Antibody Fv variants against an HTH cro/C1-type domain-containing protein

Target, an HTH cro/C1-type domain-containing protein or one domain of it: MAMKNSIRVQRAIKNITQAELASLVNVSRQTINTMESGKYIPSTVLSLKIAAIFGVSVEQVFELEEGD

Starting Fv: VH: QVQLVQSGAEVKKPGASVKVSCKASGYTFTRNSIEWVRQAPRQGLEWMGEIFGKDGNTRLNQKFKDRVTMTRDTSTSTVYMELSSLRSEDTAVYYCAREGVWGGFDYWGQGTLVTVSS VL: DIVMTQTPLSLSVTPGQPASISCRSSQSLLLGDGTSNLYWYLHKPGQPPQLLIYEASNRFSGVPDRFSGSGSGTDFTLKISRVEAEDVGVYYCMQSFSEPFTFGGGTKVEIK

Predicted complex (target, then binder):
């Protein structure tokens, strides 16, 4: 089980592609892709940067799962 | 309104290179990636790679990594795909397509037939 | 690479009858938000492919409501409630979960 995320939904609300988000937070497009798939859990700093781009709290983007 | 217009058909000999263009309009070019997909005769669809309009960063299918080059020109909203060391197996229709916000390829160019023959 | 397997390879359908196409992935396409990174395309003769369904179940703009997608994880279905002549072509599923992005082998739909 991996931490849930709504990065893709939040990007869509802001009309932001994976490539654009990667540019905005200075990571690779692959890093964004692996976060969305649940294979990569971002650092606290990166999570806060992503939430700031979306204009929401970090808890609106990331949610703990059973077994985390 | 989103439109992708590709360059015309090409006939090439084995060992040559081909460069296909894809001109985008109807959206902000620098906010999306453009994908390249090909289809050989009587075959399925094969993803070749992508290029991001803003910075030109690419993601390439490893099958093609040593033969394909993707570039873009933001002033003309145009991407280019160049495939080198052509073989007869490279005969295909080559499509460009835009990656949408929800993922997937939401708008496609008309296709460019590349024929490789001796 | 993620292998996408479509069945059947072809369908011959009487106009007005339903059609169903299966797509299976060699690994889960499930995203962190519970949706699946699976797309359906129709490739009509003489036209470029067109997007029908994004995220397994959402119809793209302008796609008739007789098309519906379902499934999650590894097993996905595209249904056409009543096949029309304009629906003829090859249907492809695609994953964009991991690189390289890969397509199913296609399902040819013809009118009988």
């Amino acid at each position: 089980m991996a931490m849930k995320n709504s990065i893709r939904v939040q990007r869509a609300i802001k009309n932001i592609t994976q490539a654009e988000l990667a540019s905005l937070v200075n990571v690779s497009r692959q890093t964004i892709n692996t976060m969305e798939s649940g294979k990569y859990i971002p650092s606290t700093v990166l999570s806060l940067k992503i939430a700031a781009i979306f204009g929401v709290s970090v808890e609106q983007v990331f949610e703990l799962e059973e077994g985390d | 309104q989103v439109q992708l217009v590709q360059s015309g058909a090409e006939v090439k000999k084995p060992g040559a290179s081909v460069k296909v263009s894809c001109k985008a309009s109807g959206y902000t070019f620098t906010r999306n990636s453009i994908e390249w997909v090909r289809q050989a005769p009587r075959q399925g669809l094969e993803w070749m790679g992508e290029i991001f309009g803003k910075d030109g960063n690419t993601r390439l299918n490893q099958k093609f990594k040593d033969r394909v080059t993707m570039t873009r020109d933001t002033s003309t909203s145009t991407v280019y795909m160049e495939l080198s060391s052509l073989r007869s197996e490279d005969t295909a229709v080559y499509y460009c397509a835009r990656e949408g916000v929800w993922g997937g390829f939401d708008y496609w160019g008309q296709g460019t037939l590349v024929t490789v023959s001796s | 690479d993620i292998v996408m397997t479509q069945t059947p390879l072809s369908l011959s359908v009487t106009p007005g009858q339903p059609a169903s196409i299966s797509c299976r992935s060699s690994q889960s396409l499930l995203l962190g938000d519970g949706t699946s990174n699976l797309y359906w395309y129709l490739h009509k003769p003489g036209q470029p492919p067109q997007l029908l369904i994004y995220e397994a179940s959402n119809r793209f703009s302008g796609v008739p409501d007789r098309f519906s997608g379902s499934g999650s994880g590894t097993d996905f279905t595209l249904k056409i409630s009543r096949v029309e002549a304009e629906d003829v072509g090859v249907y492809y599923c695609m994953q964009s979960f991991s690189e390289p992005f890969t397509f199913g082998g296609g399902t040819k739909v013809e009118i009988k």

The site is largely helical. In the starting design, the heavy chain covers the target from Arg11 to Glu20 and offers two glutamates to target Arg29. The light chain sets acidic residues against target Arg8 and also meets target Asn5, Asn33, Glu36, Ser37 and Lys39. Binder residues are labelled heavy or light, and numbering is sequential along each chain. All structures and changes in binding are computational predictions, unconfirmed by measurement. Each step modifies the current lead, the best design so far, and is compared with it.

Step 1. The replacements are heavy Trp102 to Phe, light Thr35 to Leu and light Glu99 to Arg. The tryptophan rests on target Ala12, the threonine hydrogen-bonds to target Arg8, and the glutamate grazes target Gln30. Predicted affinity for the target: greatly worsened. The variant has no reliably modelled position on the target, so its contacts cannot be read and no single replacement can be blamed.

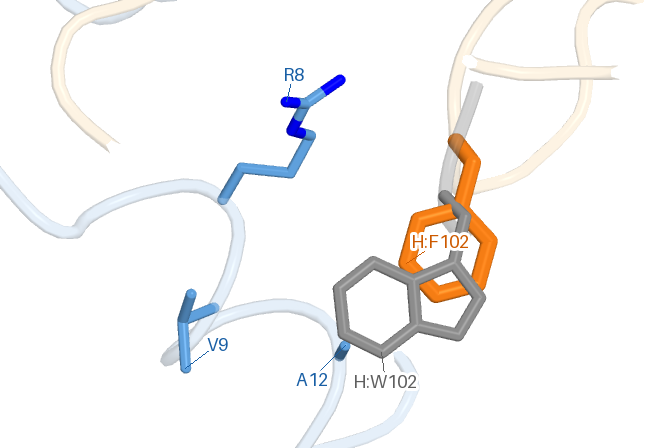
Heavy Trp102 to Phe, with the old side chain in gray, the new one in orange and target Arg8, Val9 and Ala12 in blue. Only one of the repeated predictions is pictured each time, with dashes for its possible hydrogen bonds; a bond that most other predictions lack is treated as absent in the text.

Step 2. Consider heavy Arg31 to Tyr in CDR-H1, where the arginine forms a salt bridge with target Glu20 and hydrogen bonds with target Asn15 and Thr17. The replacement tends to worsen predicted binding. The bound arrangement becomes uncertain, plausibly because tyrosine has no positive charge to pair with the glutamate. The starting design remains the current lead.

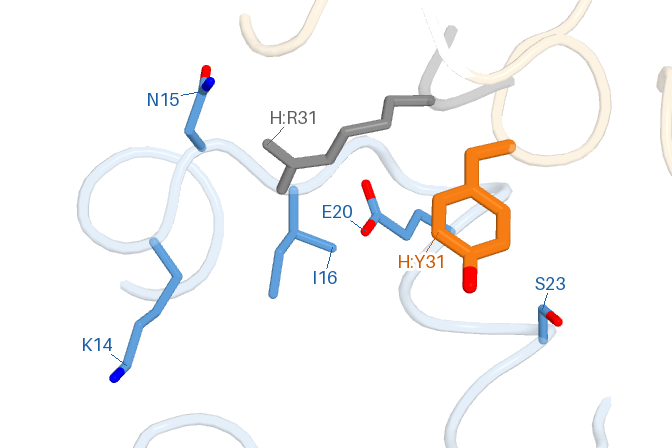
Heavy Arg31 to Tyr, near target Asn15, Ile16 and Glu20.

Step 3. Light Gly32 to Ser adds a side chain in CDR-L1, where glycine makes a backbone-to-backbone hydrogen bond with target Glu36. As a result, predicted affinity is gained, and this variant becomes the current lead. Serine keeps that bond and adds one to the backbone of target Asn5. Its small hydroxyl probably reaches a polar partner without crowding the loop.

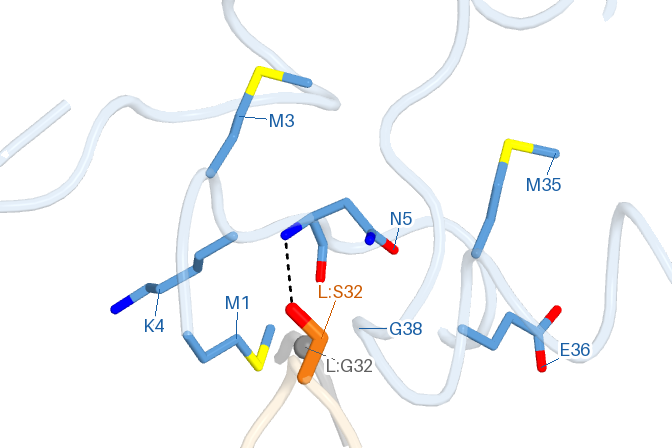
Light Gly32 to Ser, near target Lys4, Asn5 and Glu36.

Step 4. Light Phe97 to Tyr alters a CDR-L3 residue whose ring lies against target Ser37 and Lys39 and whose backbone bonds to target Asn33. Predicted affinity: maintained, so the current lead stays. Tyrosine repeats these contacts, and its hydroxyl appears to find no partner. Elsewhere, heavy Trp102 loses contact with target Arg8 at no evident cost.

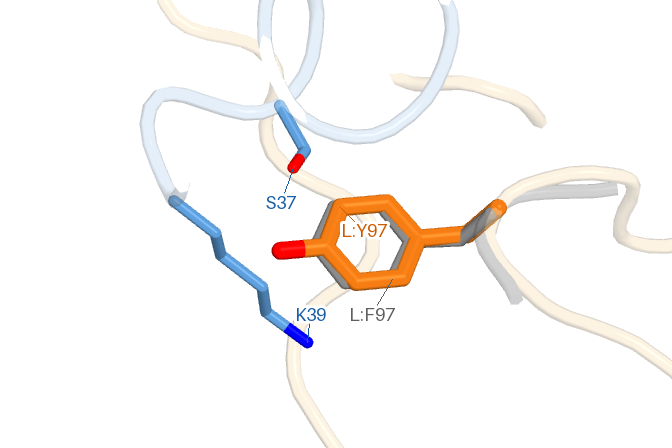
Light Phe97 to Tyr, beside target Ser37 and Lys39.

Step 5. Consider heavy Asp55 to Asn, at a CDR-H2 position with no persistent target contact. It tends to leave computed binding alone and is not kept. The asparagine only brushes target Ser23, which suggests that charge matters little at this edge of the site.

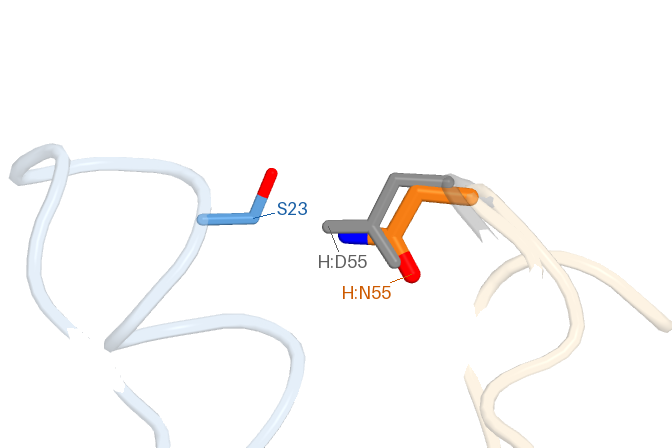
Heavy Asp55 to Asn, beside target Ser23.

Step 6. Light Ser32 to Tyr enlarges the residue that bonds to the backbones of target Asn5 and Glu36. Predicted affinity is lost as a result, and serine stays. Tyrosine makes neither bond and only skims the surrounding residues. Packing also lapses between light Leu31 and target Glu36, and between heavy Val101 and target Ile16. The ring is probably too bulky for so close an approach to the target backbone.

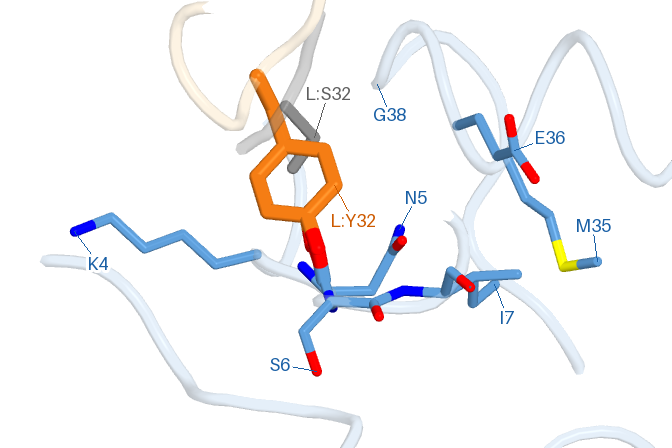
Light Ser32 to Tyr, near target Lys4, Asn5, Met35 and Glu36.

Step 7. Light Leu31 to Ile reshapes a CDR-L1 side chain that rests on target Glu36 and Ser37. Predicted affinity: improved, making this the current lead. Isoleucine sits against target Arg8 and Ser37. Farther away, heavy Glu35 gains a salt bridge to target Arg29, heavy Glu50 settles against that arginine, and heavy Phe52 reaches target Ser23. Branching nearer the backbone may let the whole Fv seat differently.

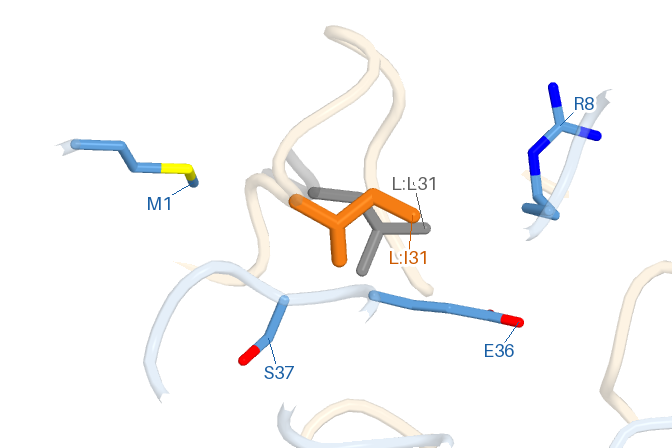
Light Leu31 to Ile, near target Arg8, Glu36 and Ser37.

Step 8. Consider heavy Asn32 to Tyr, light Asn37 to Arg and light Phe97 to Tyr together. The asparagines graze target Thr17 and Asn33 respectively, and the phenylalanine lies on target Ser37 and Lys39. The combination tends to improve predicted binding, and all three enter the current lead. Heavy Tyr32 leans on target Thr17, while light Tyr97 keeps the old contacts. Light Arg37 hydrogen-bonds to target Asn33 and pairs with target Glu36, despite the nearby positive charge of target Arg11. Among other shifts, heavy Asp55 gains a bond to target Ser23 and heavy Glu35 loses its salt bridge. Since light Tyr97 is neutral in step 4, the asparagine replacements are the likelier contributors, but neither is isolated.

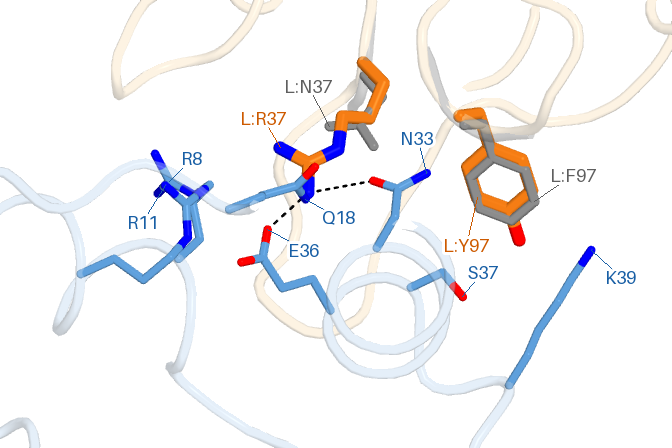
Light Phe97 to Tyr and light Asn37 to Arg, with target Arg11, Asn33, Glu36, Ser37 and Lys39.

Step 9. Heavy Tyr32 to Gln, heavy Asp55 to Gln and heavy Trp102 to Asp come together. The tyrosine touches target Thr17, the aspartate bonds to target Ser23, and the tryptophan covers target Arg8 and Ala12. As a result of these replacements, modelled affinity is lost, and none is kept. Heavy Gln32 still meets target Thr17, but heavy Gln55 scarcely reaches target Ser23 and heavy Asp102 holds no lasting contact. Removing the broad ring from the target helix is a plausible cause, though the effects cannot be separated.

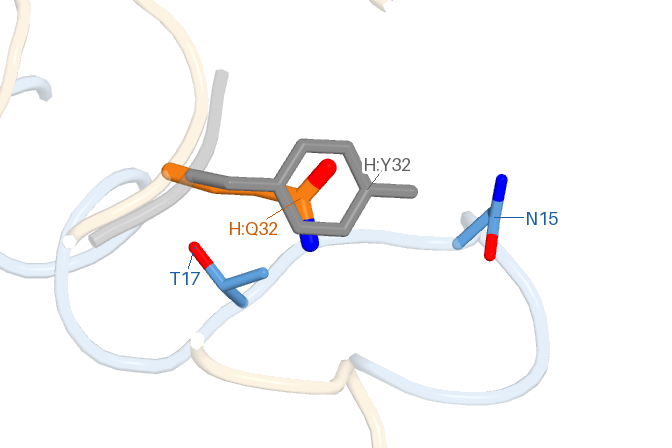
Heavy Tyr32 to Gln, near target Asn15 and Thr17.

Step 10. Light Thr35 to Tyr changes a CDR-L1 residue that both presses against and hydrogen-bonds to target Arg8. Predicted affinity: worsened, so threonine stays. Tyrosine touches the arginine without bonding to it, and contacts elsewhere with target Ser23, Gln30 and Glu36 drop away. Its bulk may disturb how the Fv sits.

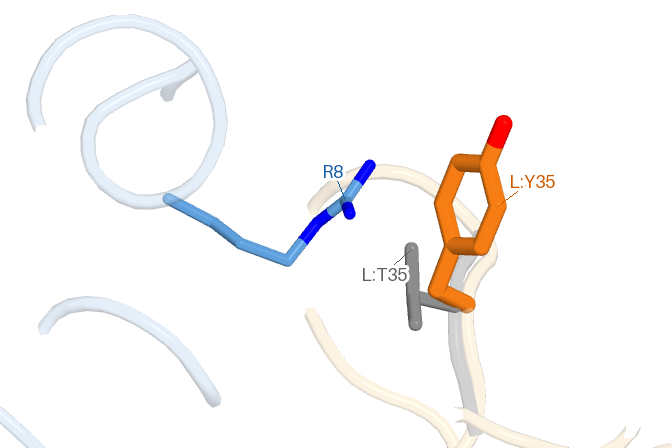
Light Thr35 to Tyr, beside target Arg8.

Step 11. Consider heavy Glu50 to Gln, light Arg37 to Glu and light Tyr97 to Gln. The original residues pair with target Arg29, engage target Asn33 and Glu36, and cover target Ser37 and Lys39, respectively. The set is predicted to worsen binding sharply and is dropped. Heavy Gln50 trades a salt bridge for a hydrogen bond, and light Gln97 keeps only its backbone bond. Light Glu37 sits near the like-charged target Glu36 and pairs with target Arg8, which loses its bridge to light Asp33. Poorer charge matching and lost ring packing may both contribute.

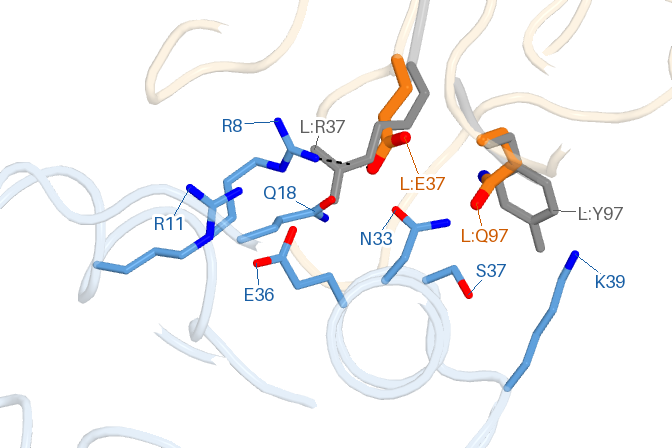
Light Arg37 to Glu and light Tyr97 to Gln, with target Arg8, Asn33, Glu36, Ser37 and Lys39.

Step 12. Heavy Arg59 to His shortens a CDR-H2 side chain that lies along target Gln30 and hydrogen-bonds to it. As a result, predicted affinity is neither gained nor lost, and the current lead stands. Histidine makes only glancing contact with target Ser28, Arg29 and Gln30, and heavy Asp55 loses its bond to target Ser23. Neither lost hydrogen bond seems essential.

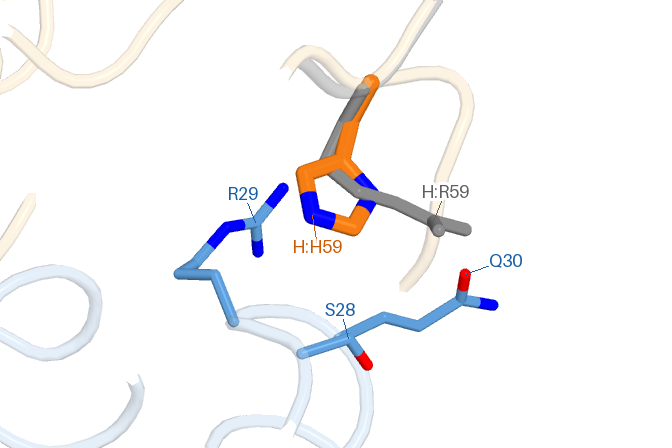
Heavy Arg59 to His, near target Ser28, Arg29 and Gln30.

Step 13. The replacements are heavy Phe52 to Arg, heavy Asp55 to Leu and light Glu99 to His. The phenylalanine spans target Ala19, Glu20 and Ser23, the aspartate bonds to that serine, and the glutamate pairs with target Arg29 while touching target Gln30. Predicted affinity: much worse, so none is kept. Heavy Arg52 shifts to target Ala22 and bonds to target Ser23 and the backbone of target Val27. Heavy Leu55 rests on target Ser23, and light His99 bonds to target Gln30 without the salt bridge. The new hydrogen bonds apparently fail to repay the combined loss of aromatic packing and charge pairing.

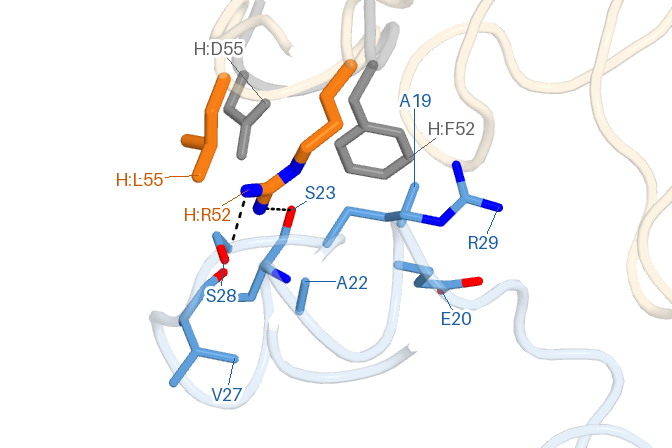
Heavy Phe52 to Arg and heavy Asp55 to Leu, with target Ala19, Glu20, Ala22, Ser23 and Val27.

Step 14. Consider light Ser32 to Thr, where serine now bonds to the backbones of target Asn5, Glu36 and Ser37. The replacement tends to leave predicted binding alone, and serine is retained. Threonine gives up the bonds to target Asn5 and Ser37 but adds a side-chain bond to the backbone of target Glu36. A small hydroxyl residue seems to suit this position even when its partner changes.

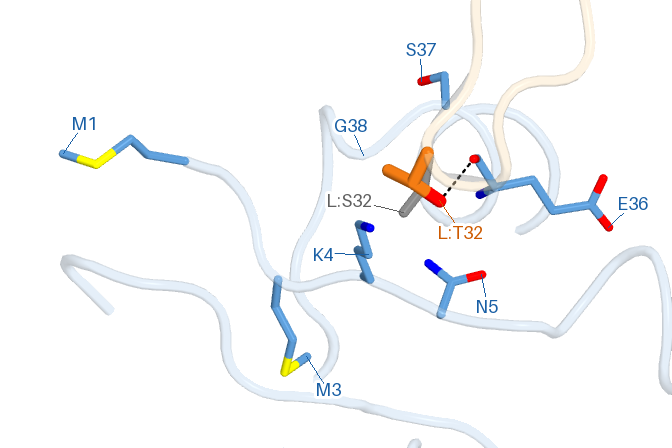
Light Ser32 to Thr, near target Asn5, Glu36 and Ser37.

Step 15. Light Thr35 to Ser removes a methyl group from a residue that touches and bonds to target Arg8. As a result, computed affinity is lost, and threonine stays. Serine preserves both interactions, so the local contacts do not explain the decline. Contacts elsewhere with target Ser23, Gln30 and Ser37 lapse, perhaps reflecting a change in loop shape.

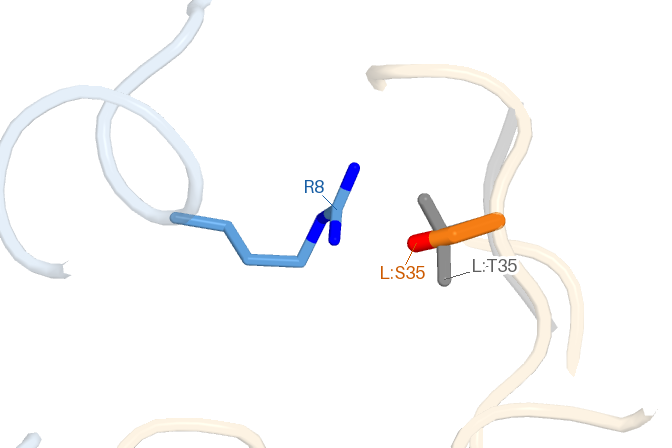
Light Thr35 to Ser, beside target Arg8.

Step 16. Heavy Lys54 to Gly accompanies light Thr35 to Ala and light Glu99 to Asp. The lysine has no regular partner, the threonine bonds to target Arg8, and the glutamate meets target Arg29 and Gln30. Predicted affinity: maintained, leaving the current lead in place. Heavy Gly54 also lacks a partner, light Ala35 touches target Arg8 without bonding, and light Asp99 merely grazes target Gln30. The lost hydrogen bond and salt bridge may be dispensable, or the replacements may offset one another.

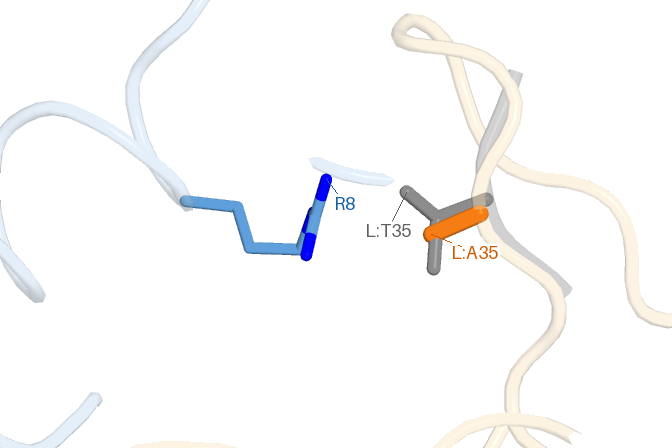
Light Thr35 to Ala, beside target Arg8.

The best design overall comes from step 8. It carries heavy Asn32 to Tyr, light Leu31 to Ile, light Gly32 to Ser, light Asn37 to Arg and light Phe97 to Tyr. It is predicted to bind far better than the start, with a confidently modelled interface.

Final Fv: VH: QVQLVQSGAEVKKPGASVKVSCKASGYTFTRYSIEWVRQAPRQGLEWMGEIFGKDGNTRLNQKFKDRVTMTRDTSTSTVYMELSSLRSEDTAVYYCAREGVWGGFDYWGQGTLVTVSS VL: DIVMTQTPLSLSVTPGQPASISCRSSQSLLISDGTSRLYWYLHKPGQPPQLLIYEASNRFSGVPDRFSGSGSGTDFTLKISRVEAEDVGVYYCMQSYSEPFTFGGGTKVEIK

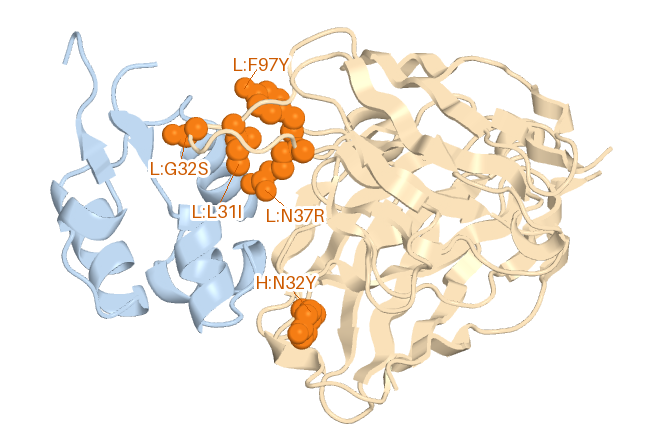
The final complex, with the target in pale blue, the binder in pale orange and side chains that differ from the start as orange spheres.

The predictions favor a binder that matches this target's charges locally. Light Asp33 and light Glu55 face target Arg8, heavy Glu50 faces target Arg29, and arginines at heavy 31 and light 37 meet target Glu20 and Glu36. Of these, only heavy Arg31 is tested alone. The favored designs also keep rings at heavy 32, 52 and 102 and light 97, although that evidence comes from combined replacements.

The clearest predicted preferences lie in CDR-L1: isoleucine over leucine at light 31, serine or threonine at light 32, and threonine over serine or tyrosine at light 35, where alanine is tolerated in one combination. Heavy 55 accepts asparagine, heavy 59 accepts histidine, and light 97 takes phenylalanine or tyrosine. The predictions argue against bulky side chains at light 32 and 35, removing the charge at heavy 31, and combinations that put an acid at light 37 or exchange interface rings for charged or amide side chains.